# Designing a minibinder for a pentapeptide repeat protein

The surface to be covered is a band of loops on a pentapeptide repeat-containing protein from Cyanophyceae, where charged and polar side chains lie beside a hydrophobic patch. The binder is a helical miniprotein of 67 residues. All structures and outcomes here are model predictions, untested by experiment.

Target sequence: MNAEELLARYAAGERHFEAVNLARVSLAGANLSGINLDRANLVEANLSRANLSGASFQEANLARVNLTEADLSRAFMLKANLTESQLSSARLVGAVLVEANMSHAFLFEANLEDAKLTDALLVGAVLPDGTEQQSAKFP

Starting binder: MKKIDVLRAREDELADHPIGQRLLRYFIEKDPSADLVEEIADAYIEDTDDPEGAEIFREIIEEYFAA

A model of the two together, with the target as the first chain:
């Protein structure tokens, strides 16, 4: 599936895109609030500045995704793979990141207020204050 | 009836609400602490764009905690 097809179907009211392949697509700045992308392949996709508030990425592969300045408020990211992702200045307020793999993610200036991070993996991640996390536990 | 058996018995009520159903299946698979279940459930119920799914999910979780 390409970006144009996704955006057209979303605009037509479709919300459930489970397990779709969107690897390396550009959706920068897109409005995709509430979209269901559970188990989707988004490896190396560009979602910078996208509105993903309330979106679902449960068990999705978001490795190396660009989410710079994206709005992920209240997103459901249970068990998502966010390894090496770019989350600089992303809004993750109230996001469910339980068991998410955020190893080596870049979270500089991200807003994690009220985020649920139980059992998330953060080894090697750059935290919102710019320090590197050296243990698996989130402080 | 064990708490987890409530979830197993009722998860198919969320068949048309796949985001919530996947969260319930996570609870069934991992049997997490009651505190973690409450935390995740409150997030889904309060923040999902699916009010019908939230209502069904709430009823199931209330029974889970009552068990």
């Amino acid at each position: 599936m390409n970006a144009e097809e996704l955006l057209a179907r979303y605009a037509a009211g479709e919300r459930h895109f489970e397990a779709v392949n969107l690897a390396r697509v550009s959706l920068a700045g897109a409005n995709l609030s509430g979209i269901n992308l559970d188990r989707a392949n988004l490896v190396e996709a560009n979602l910078s500045r996208a509105n993903l508030s309330g979106a679902s990425f449960q068990e999705a592969n978001l490795a190396r995704v660009n989410l710079t300045e994206a709005d992920l408020s209240r997103a459901f990211m249970l068990k998502a793979n966010l390894t090496e992702s770019q989350l600089s200045s992303a809004r993750l307020v109230g996001a469910v990141l339980v068991e998410a793999n955020m190893s080596h993610a870049f979270l500089f200036e991200a807003n994690l207020e009220d985020a649920k991070l139980t059992d998330a993996l953060l080894v090697g991640a750059v935290l919102p204050d710019g320090t590197e996390q050296q243990s698996a536990k989130f402080p | 009836m064990k708490k987890i058996d409530v979830l197993r018995a009722r998860e198919d009520e969320l068949a048309d609400h796949p985001i919530g159903q996947r969260l319930l299946r996570y609870f069934i698979e991992k049997d997490p602490s009651a505190d973690l279940v409450e935390e995740i459930a409150d997030a889904y119920i309060e923040d999902t764009d699916d009010p019908e799914g939230a209502e069904i999910f709430r009823e199931i979780i209330e029974e889970y905690f009552a068990a």

At the start, binder helix 2 lays Pro18, Ile19, Arg22, Leu23 and Tyr26 across the target from His16 to Glu99. Helix 3 sets Leu36, Glu39, Ile40, Tyr44 and Asp47 against the target's Arg74, Phe76, Val98, Lys116 and Thr118.

Each trial is compared with the working design, the best so far. Mutated residues always belong to the binder, and their contact partners to the target.

## Trial 1: D47S

What happens when Asp47 in helix 3 becomes serine?

Prediction: The mutation is computed to be favorable and enters the working design. Ser47 rests against Arg74 as aspartate did, so the local contacts do not explain the gain. Elsewhere, the binder's Lys30 forms a salt bridge with the target's Glu99, which may contribute.

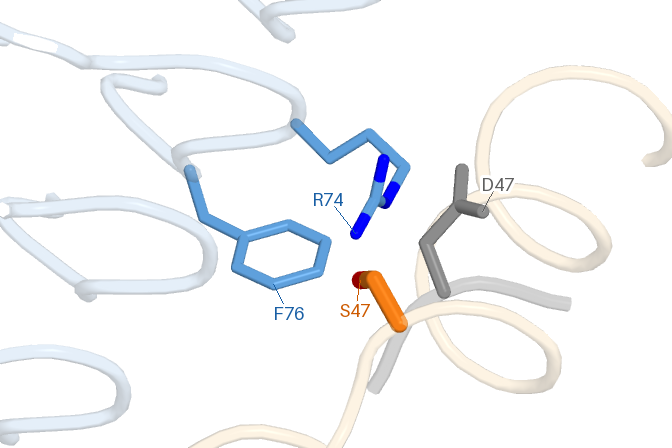
D47S near Arg74 and Phe76, with the old side chain gray, the new one orange and target residues blue. These views use one predicted model apiece and draw its polar contacts as dashes; the text follows the consensus of the predictions, so the two can differ.

## Trial 2: P18A, R22L and K30R

How do these substitutions along helix 2 fare?

Prediction: The set is computed to be strongly unfavorable, with no reliable placement of the binder. Pro18 touched His16, Arg22 formed salt bridges with Glu18 and Asp38, and Lys30 paired with Glu99. Leucine cannot replace arginine's charge pairing, though any of the mutations could be responsible.

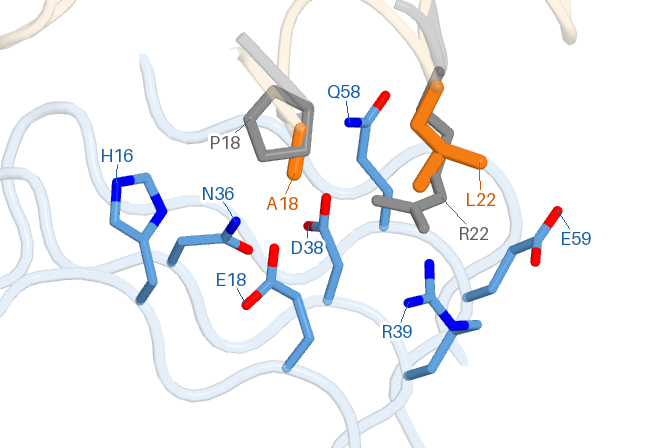
R22L and P18A near target His16, Glu18 and Asp38.

## Trial 3: L23Q

What follows from putting glutamine in place of Leu23 in helix 2?

Prediction: This is computed to be unfavorable. Leu23 lay against Gln58, and with a polar amide there the binder's position becomes uncertain. This version of the interface may need leucine's nonpolar packing.

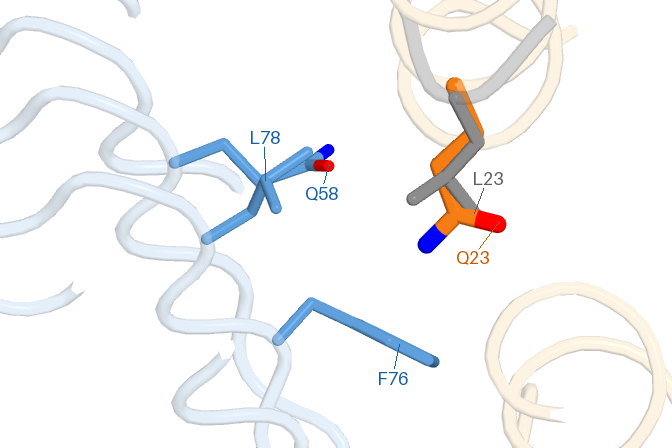
L23Q near target Gln58, Phe76 and Leu78.

## Trial 4: I19V and K30Y

How does helix 2 respond to a smaller residue at 19 and an aromatic one at 30?

Prediction: The pair is computed to be unfavorable. Val19 keeps isoleucine's packing on Asn36 and Ser56 and its backbone hydrogen bond to Gln58. Tyr30 replaces a like-charge encounter with Lys79 by packing and a hydrogen bond, but gives up the Glu99 salt bridge. That loss or valine's smaller size may outweigh the gains, including a new salt bridge from binder Glu39 to target Lys116.

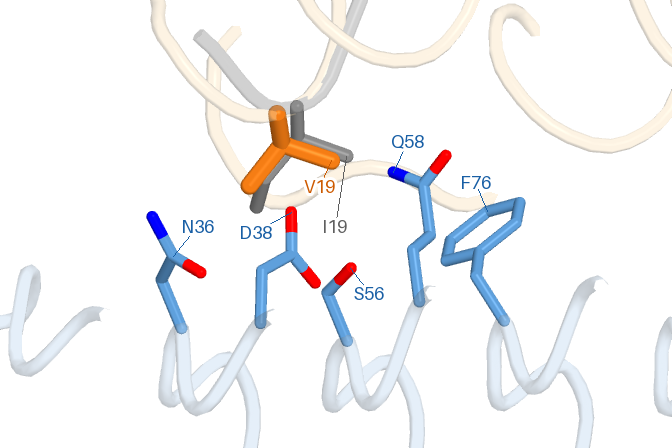
I19V near target Asn36, Ser56 and Gln58.

## Trial 5: Y26F, L36A and S47F

What comes of changing helices 2 and 3 together?

Prediction: The result is computed to be very unfavorable, leaving no dependable pose. Tyr26 packed against Leu78, Lys79 and Glu99, hydrogen bonding to the last, and phenylalanine lacks its hydroxyl. Alanine shortens the side chain that covered Val98 and Thr118, while Phe47 adds bulk where serine met Arg74. Each could be costly.

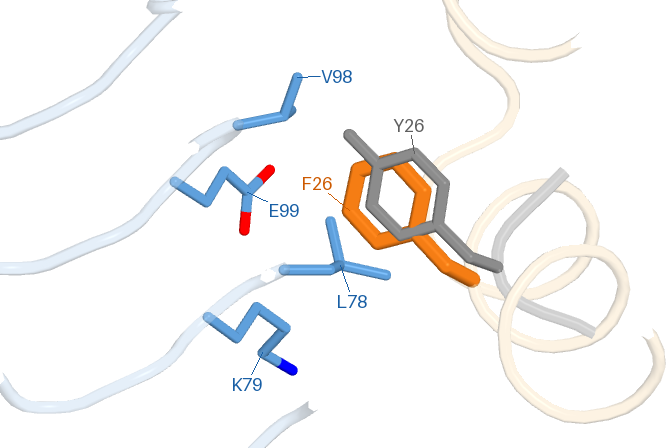
Y26F near target Leu78, Lys79 and Glu99.

## Trial 6: E11V and I40L

What is the effect of valine in helix 1 together with leucine in helix 3?

Prediction: The combination is computed to be favorable, and both mutations are kept. Ile40 had only grazed Val96 and Val98, whereas Leu40 packs on both, although binder Leu23 loses its contact with Gln58. Position 11 has no stable partner before or after. A closer hydrophobic fit is the likelier explanation, but it is not tested alone.

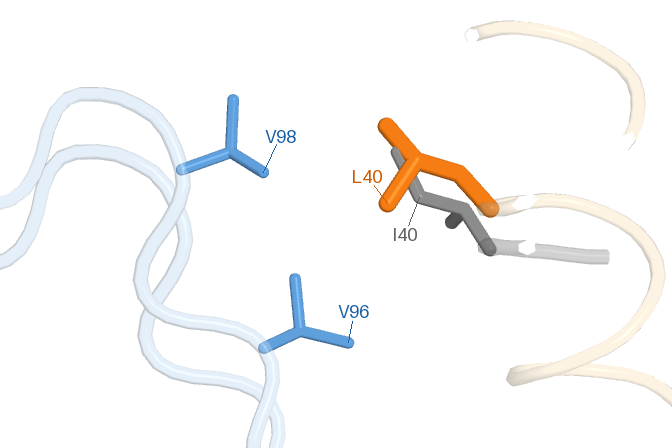
I40L near target Val96 and Val98.

## Trial 7: I19T and E29Y

How does the design take to threonine and tyrosine in helix 2?

Prediction: These mutations are computed to be sharply unfavorable, and the binder is no longer placed convincingly. Threonine is smaller and more polar than the isoleucine that lay on Asn36 and Ser56. Tyrosine removes the charge behind Glu29's salt bridge with Lys79. Either could matter.

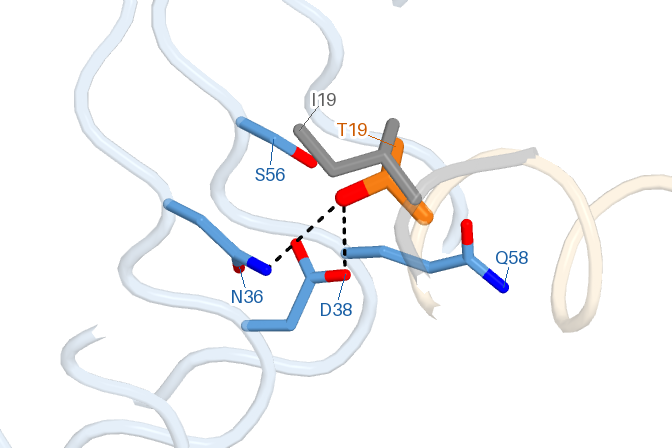
I19T near target Asn36, Ser56 and Gln58.

## Trial 8: R22F, L23Q and S47N

What happens with a ring at 22 and amides at 23 and 47?

Prediction: Together they are computed to be favorable, and all join the working design. Phe22 gives up arginine's salt bridges with Glu18 and Asp38, escapes a like-charge encounter with Arg39, and spreads over Asp38, Arg39, Gln58 and Glu59. Gln23 hydrogen bonds to Gln58, which leucine only brushed. Where serine simply touched Arg74, Asn47 hydrogen bonds with the backbone of Arg74 and Gly94 and packs on Arg74 and Phe76.

Elsewhere, binder Ile19 reaches Phe76 and binder Glu39 bonds to Thr118, while the Lys30 salt bridge and Leu40's contact with Val96 disappear. No single mutation can take the credit. L23Q was unfavorable alone, so its value may depend on its surroundings.

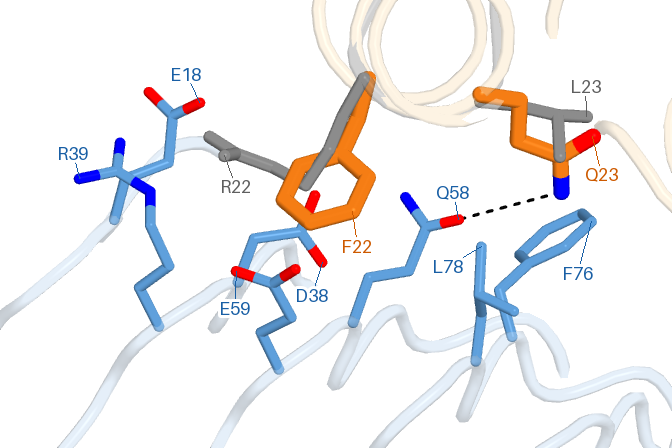
R22F and L23Q near target Asp38, Arg39, Gln58 and Glu59.

## Trial 9: L24V and E39I

How do branched hydrophobic residues fare at these sites in helices 2 and 3?

Prediction: The change is computed to be unfavorable. Ile39 still touches Lys116 but loses glutamate's hydrogen bond to Thr118 and its negative charge, a plausible cause. Neither Leu24 nor Val24 has a steady target contact.

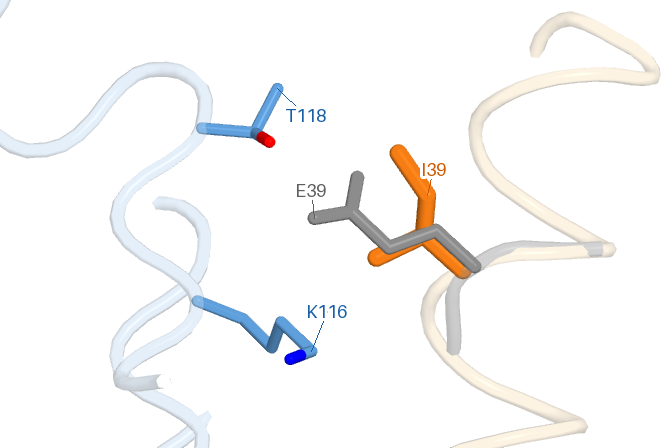
E39I near target Lys116 and Thr118.

## Trial 10: V11K, E39I and T48S

What if E39I comes with mutations in helix 1 and a loop?

Prediction: This version is computed to be markedly unfavorable. Ile39 now only skims Val98 and Thr118, without glutamate's hydrogen bond or its packing on Lys116. Ser48 loses threonine's faint contact with Phe76, and position 11 still has no stable partner. Weaker contact around position 39 may explain the drop.

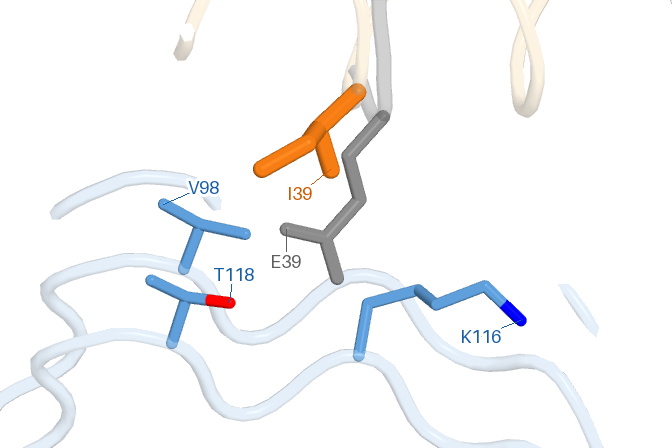
E39I near target Val98, Lys116 and Thr118.

## Trial 11: I19K and D49E

What do lysine in helix 2 and a longer acid in a loop bring?

Prediction: They are computed to be highly unfavorable, with no trustworthy pose. Lysine puts a charge where Ile19 nestled against Asn36, Ser56 and Phe76, probably a poor match. Glutamate keeps Asp49's charge but might misalign its salt bridge with Arg74.

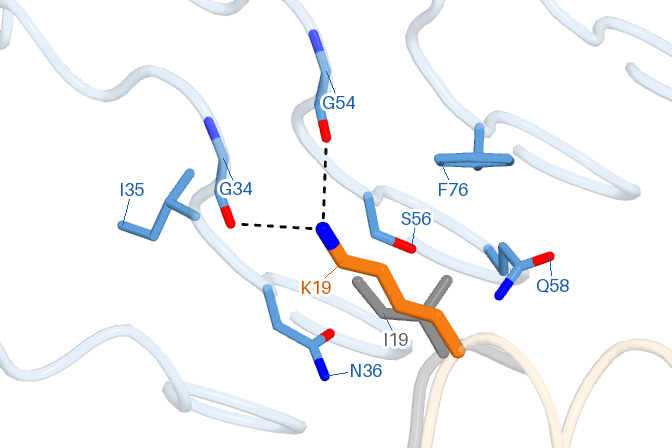
I19K near target Asn36, Ser56 and Phe76.

## Trial 12: P18G and F22I

How does helix 2 fare with glycine and isoleucine?

Prediction: The pair is computed to be strongly unfavorable, and the binding position is unresolved. Glycine removes the rigid ring that met His16. Isoleucine may be unable to reproduce Phe22's flat coverage of Asp38, Arg39, Gln58 and Glu59.

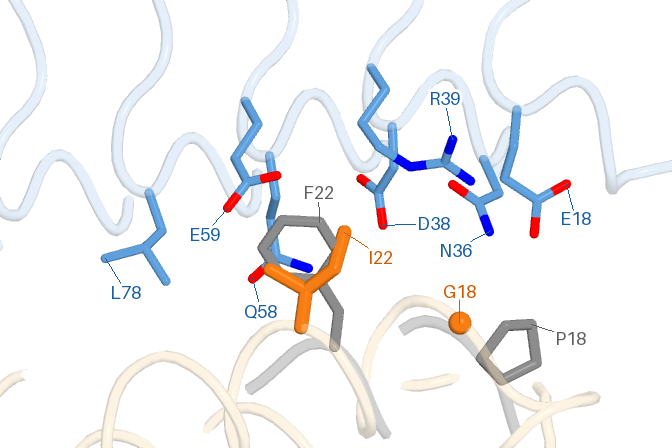
F22I and P18G near target Asp38, Arg39, Gln58 and Glu59.

## Trial 13: L36M, L40P and A43G

What results from these substitutions along helix 3?

Prediction: The outcome is computed to be very unfavorable, with no settled pose. Leu36 touched Thr118, Leu40 packed on Val98, and Ala43 grazed Phe76, Val96 and Lys116. Proline and glycine both tend to destabilize helices, so the structure supporting these contacts may suffer.

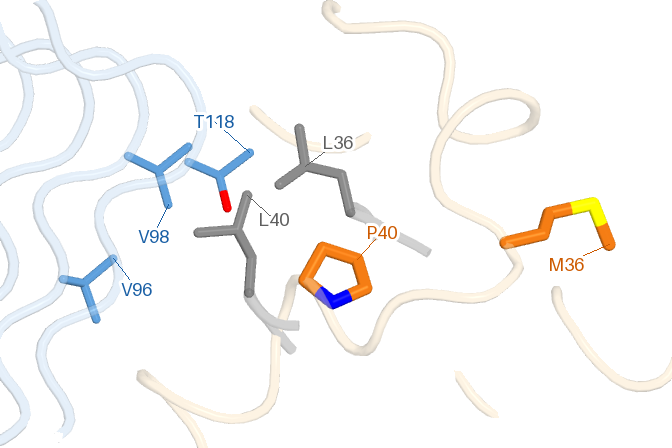
L40P and L36M, overlaid on the earlier pose, near target Val96, Val98 and Thr118.

## Trial 14: I19L, F22Y and L36R

What happens when close analogues in helix 2 accompany arginine in helix 3?

Prediction: The set is computed to be sharply unfavorable and cannot be positioned reliably. Leu19 alters the branching that fitted Asn36, Ser56 and Phe76, and Tyr22 adds a hydroxyl to the ring lying over Asp38 and Glu59. Arg36 brings charge where leucine met Thr118. Their effects cannot be separated.

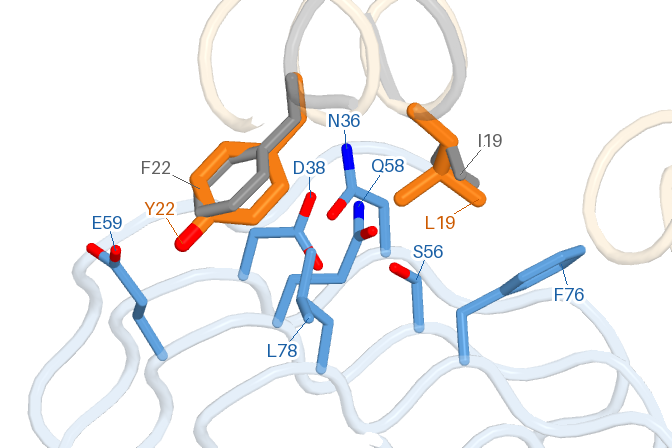
F22Y and I19L, overlaid on the earlier pose, near target Asn36, Asp38 and Gln58.

## Trial 15: K30E and E39A

What follows from reversing a charge in helix 2 and removing one in helix 3?

Prediction: This is computed to be highly unfavorable, leaving the pose uncertain. Glu30 might be expected to relieve lysine's repulsion with Lys79, but it also puts an acid near the target's Glu99. Ala39 lacks the side chain that touched Lys116 and bonded to Thr118.

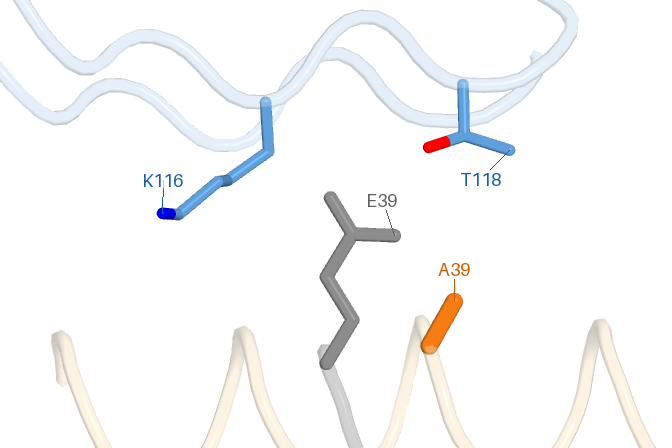
E39A near target Lys116 and Thr118.

## Trial 16: F22N and D49G

How do smaller residues in helix 2 and a loop perform?

Prediction: They are computed to be markedly unfavorable, with no credible placement. Asparagine offers much less surface than Phe22 laid over Asp38, Arg39, Gln58 and Glu59, and glycine cannot keep the salt bridge with Arg74. Both losses may count.

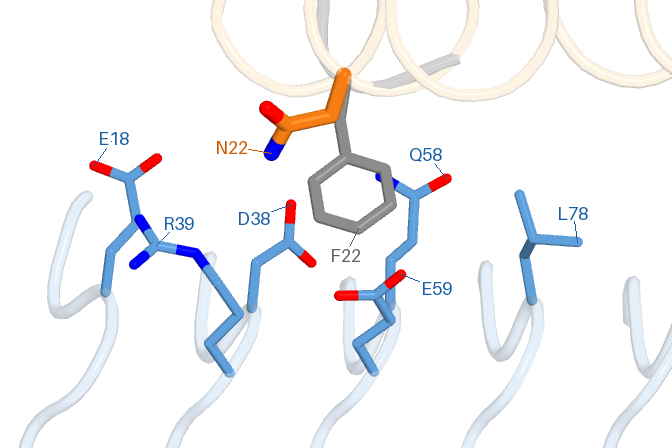
F22N, overlaid on the earlier pose, near target Asp38, Arg39, Gln58 and Glu59.

## Trial 17: E39K

What does a charge reversal in helix 3 do on its own?

Prediction: The mutation is computed to be strongly unfavorable. Like glutamate, Lys39 touches Lys116 and hydrogen bonds to Thr118, yet binder Phe22 loses its packing on Asp38 and Arg39. A preference for negative charge beside Lys116 would fit this result and those with isoleucine and alanine.

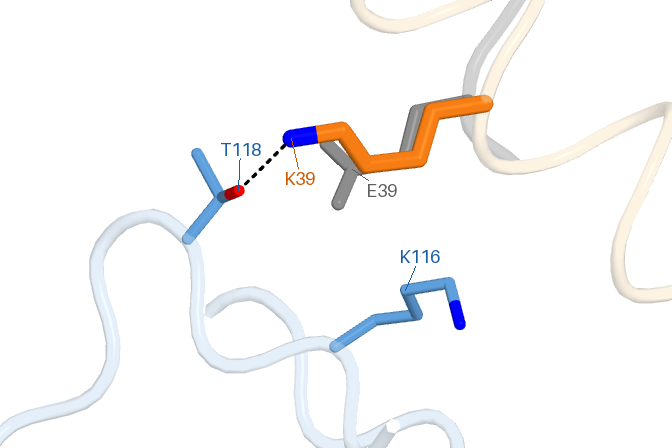
E39K near target Lys116 and Thr118.

## Trial 18: F22L and Q23N

What happens when neighboring side chains in helix 2 shrink?

Prediction: The change is computed to be very unfavorable, and no clear pose emerges. Leucine lacks the broad ring that covered Asp38, Arg39, Gln58 and Glu59. Asparagine may be too short to keep Gln23's hydrogen bond to Gln58.

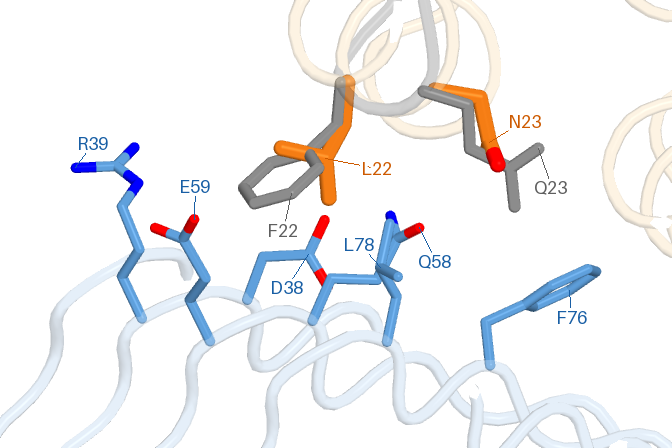
F22L and Q23N, overlaid on the earlier pose, near target Asp38, Gln58 and Glu59.

## Trial 19: V11K and F57M

How do lysine in helix 1 and methionine in helix 4 fare?

Prediction: The pair is computed to be favorable and is carried forward. Neither position contacts the target steadily before or after, so direct contacts give no explanation. Binder Phe22 gains packing on the target's Leu78, perhaps through a small shift of the helices.

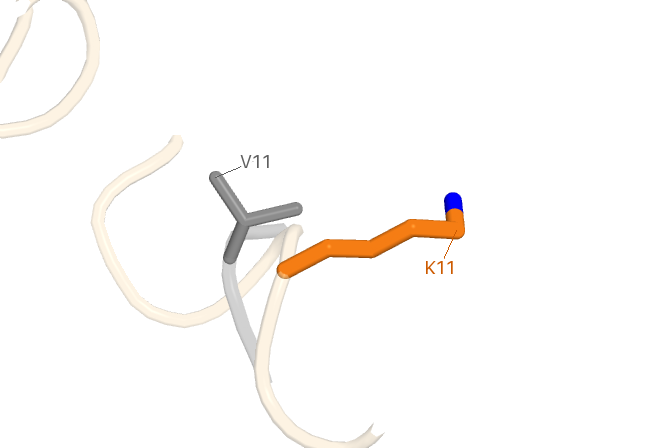
V11K, with no target residue close enough to be drawn.

## The final design

The best design overall comes from trial 19 and carries E11K, R22F, L23Q, I40L, D47N and F57M relative to the start. It is computed to be far more favorable than the starting binder, with a confidently predicted interface.

Final binder: MKKIDVLRARKDELADHPIGQFQLRYFIEKDPSADLVEELADAYIENTDDPEGAEIMREIIEEYFAA

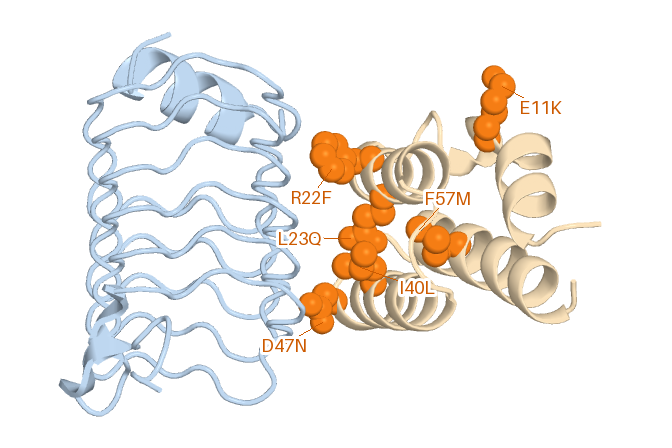
The final complex, with the target pale blue, the binder pale orange and side chains that differ from the start as orange spheres.

## What this target wants from a binder

On helix 2, the predictions favor Pro18 against the target's His16 and a branched, nonpolar Ile19 over Asn36, Ser56 and Phe76. They favor a flat Phe22 spanning Asp38, Arg39, Gln58, Glu59 and Leu78, accompanied by Gln23 bonding to Gln58. Tyr26 supplies a ring for Leu78 and Lys79 and a hydroxyl for Glu99.

On helix 3, they favor hydrophobic Leu36 and Leu40 around the target's Val98, and Tyr44 on Phe76. An acidic Glu39 bonds to Thr118 near Lys116, and the amide of Asn47 suits the backbone at Arg74 and Gly94.

The predictions argue against removing or reversing the charge at binder position 39, and against Gln23 without its accompanying changes. Replacing Ile19 or Phe22, losing the acid at 49, and putting proline or glycine into helix 3 also look risky, though these appear only alongside other mutations.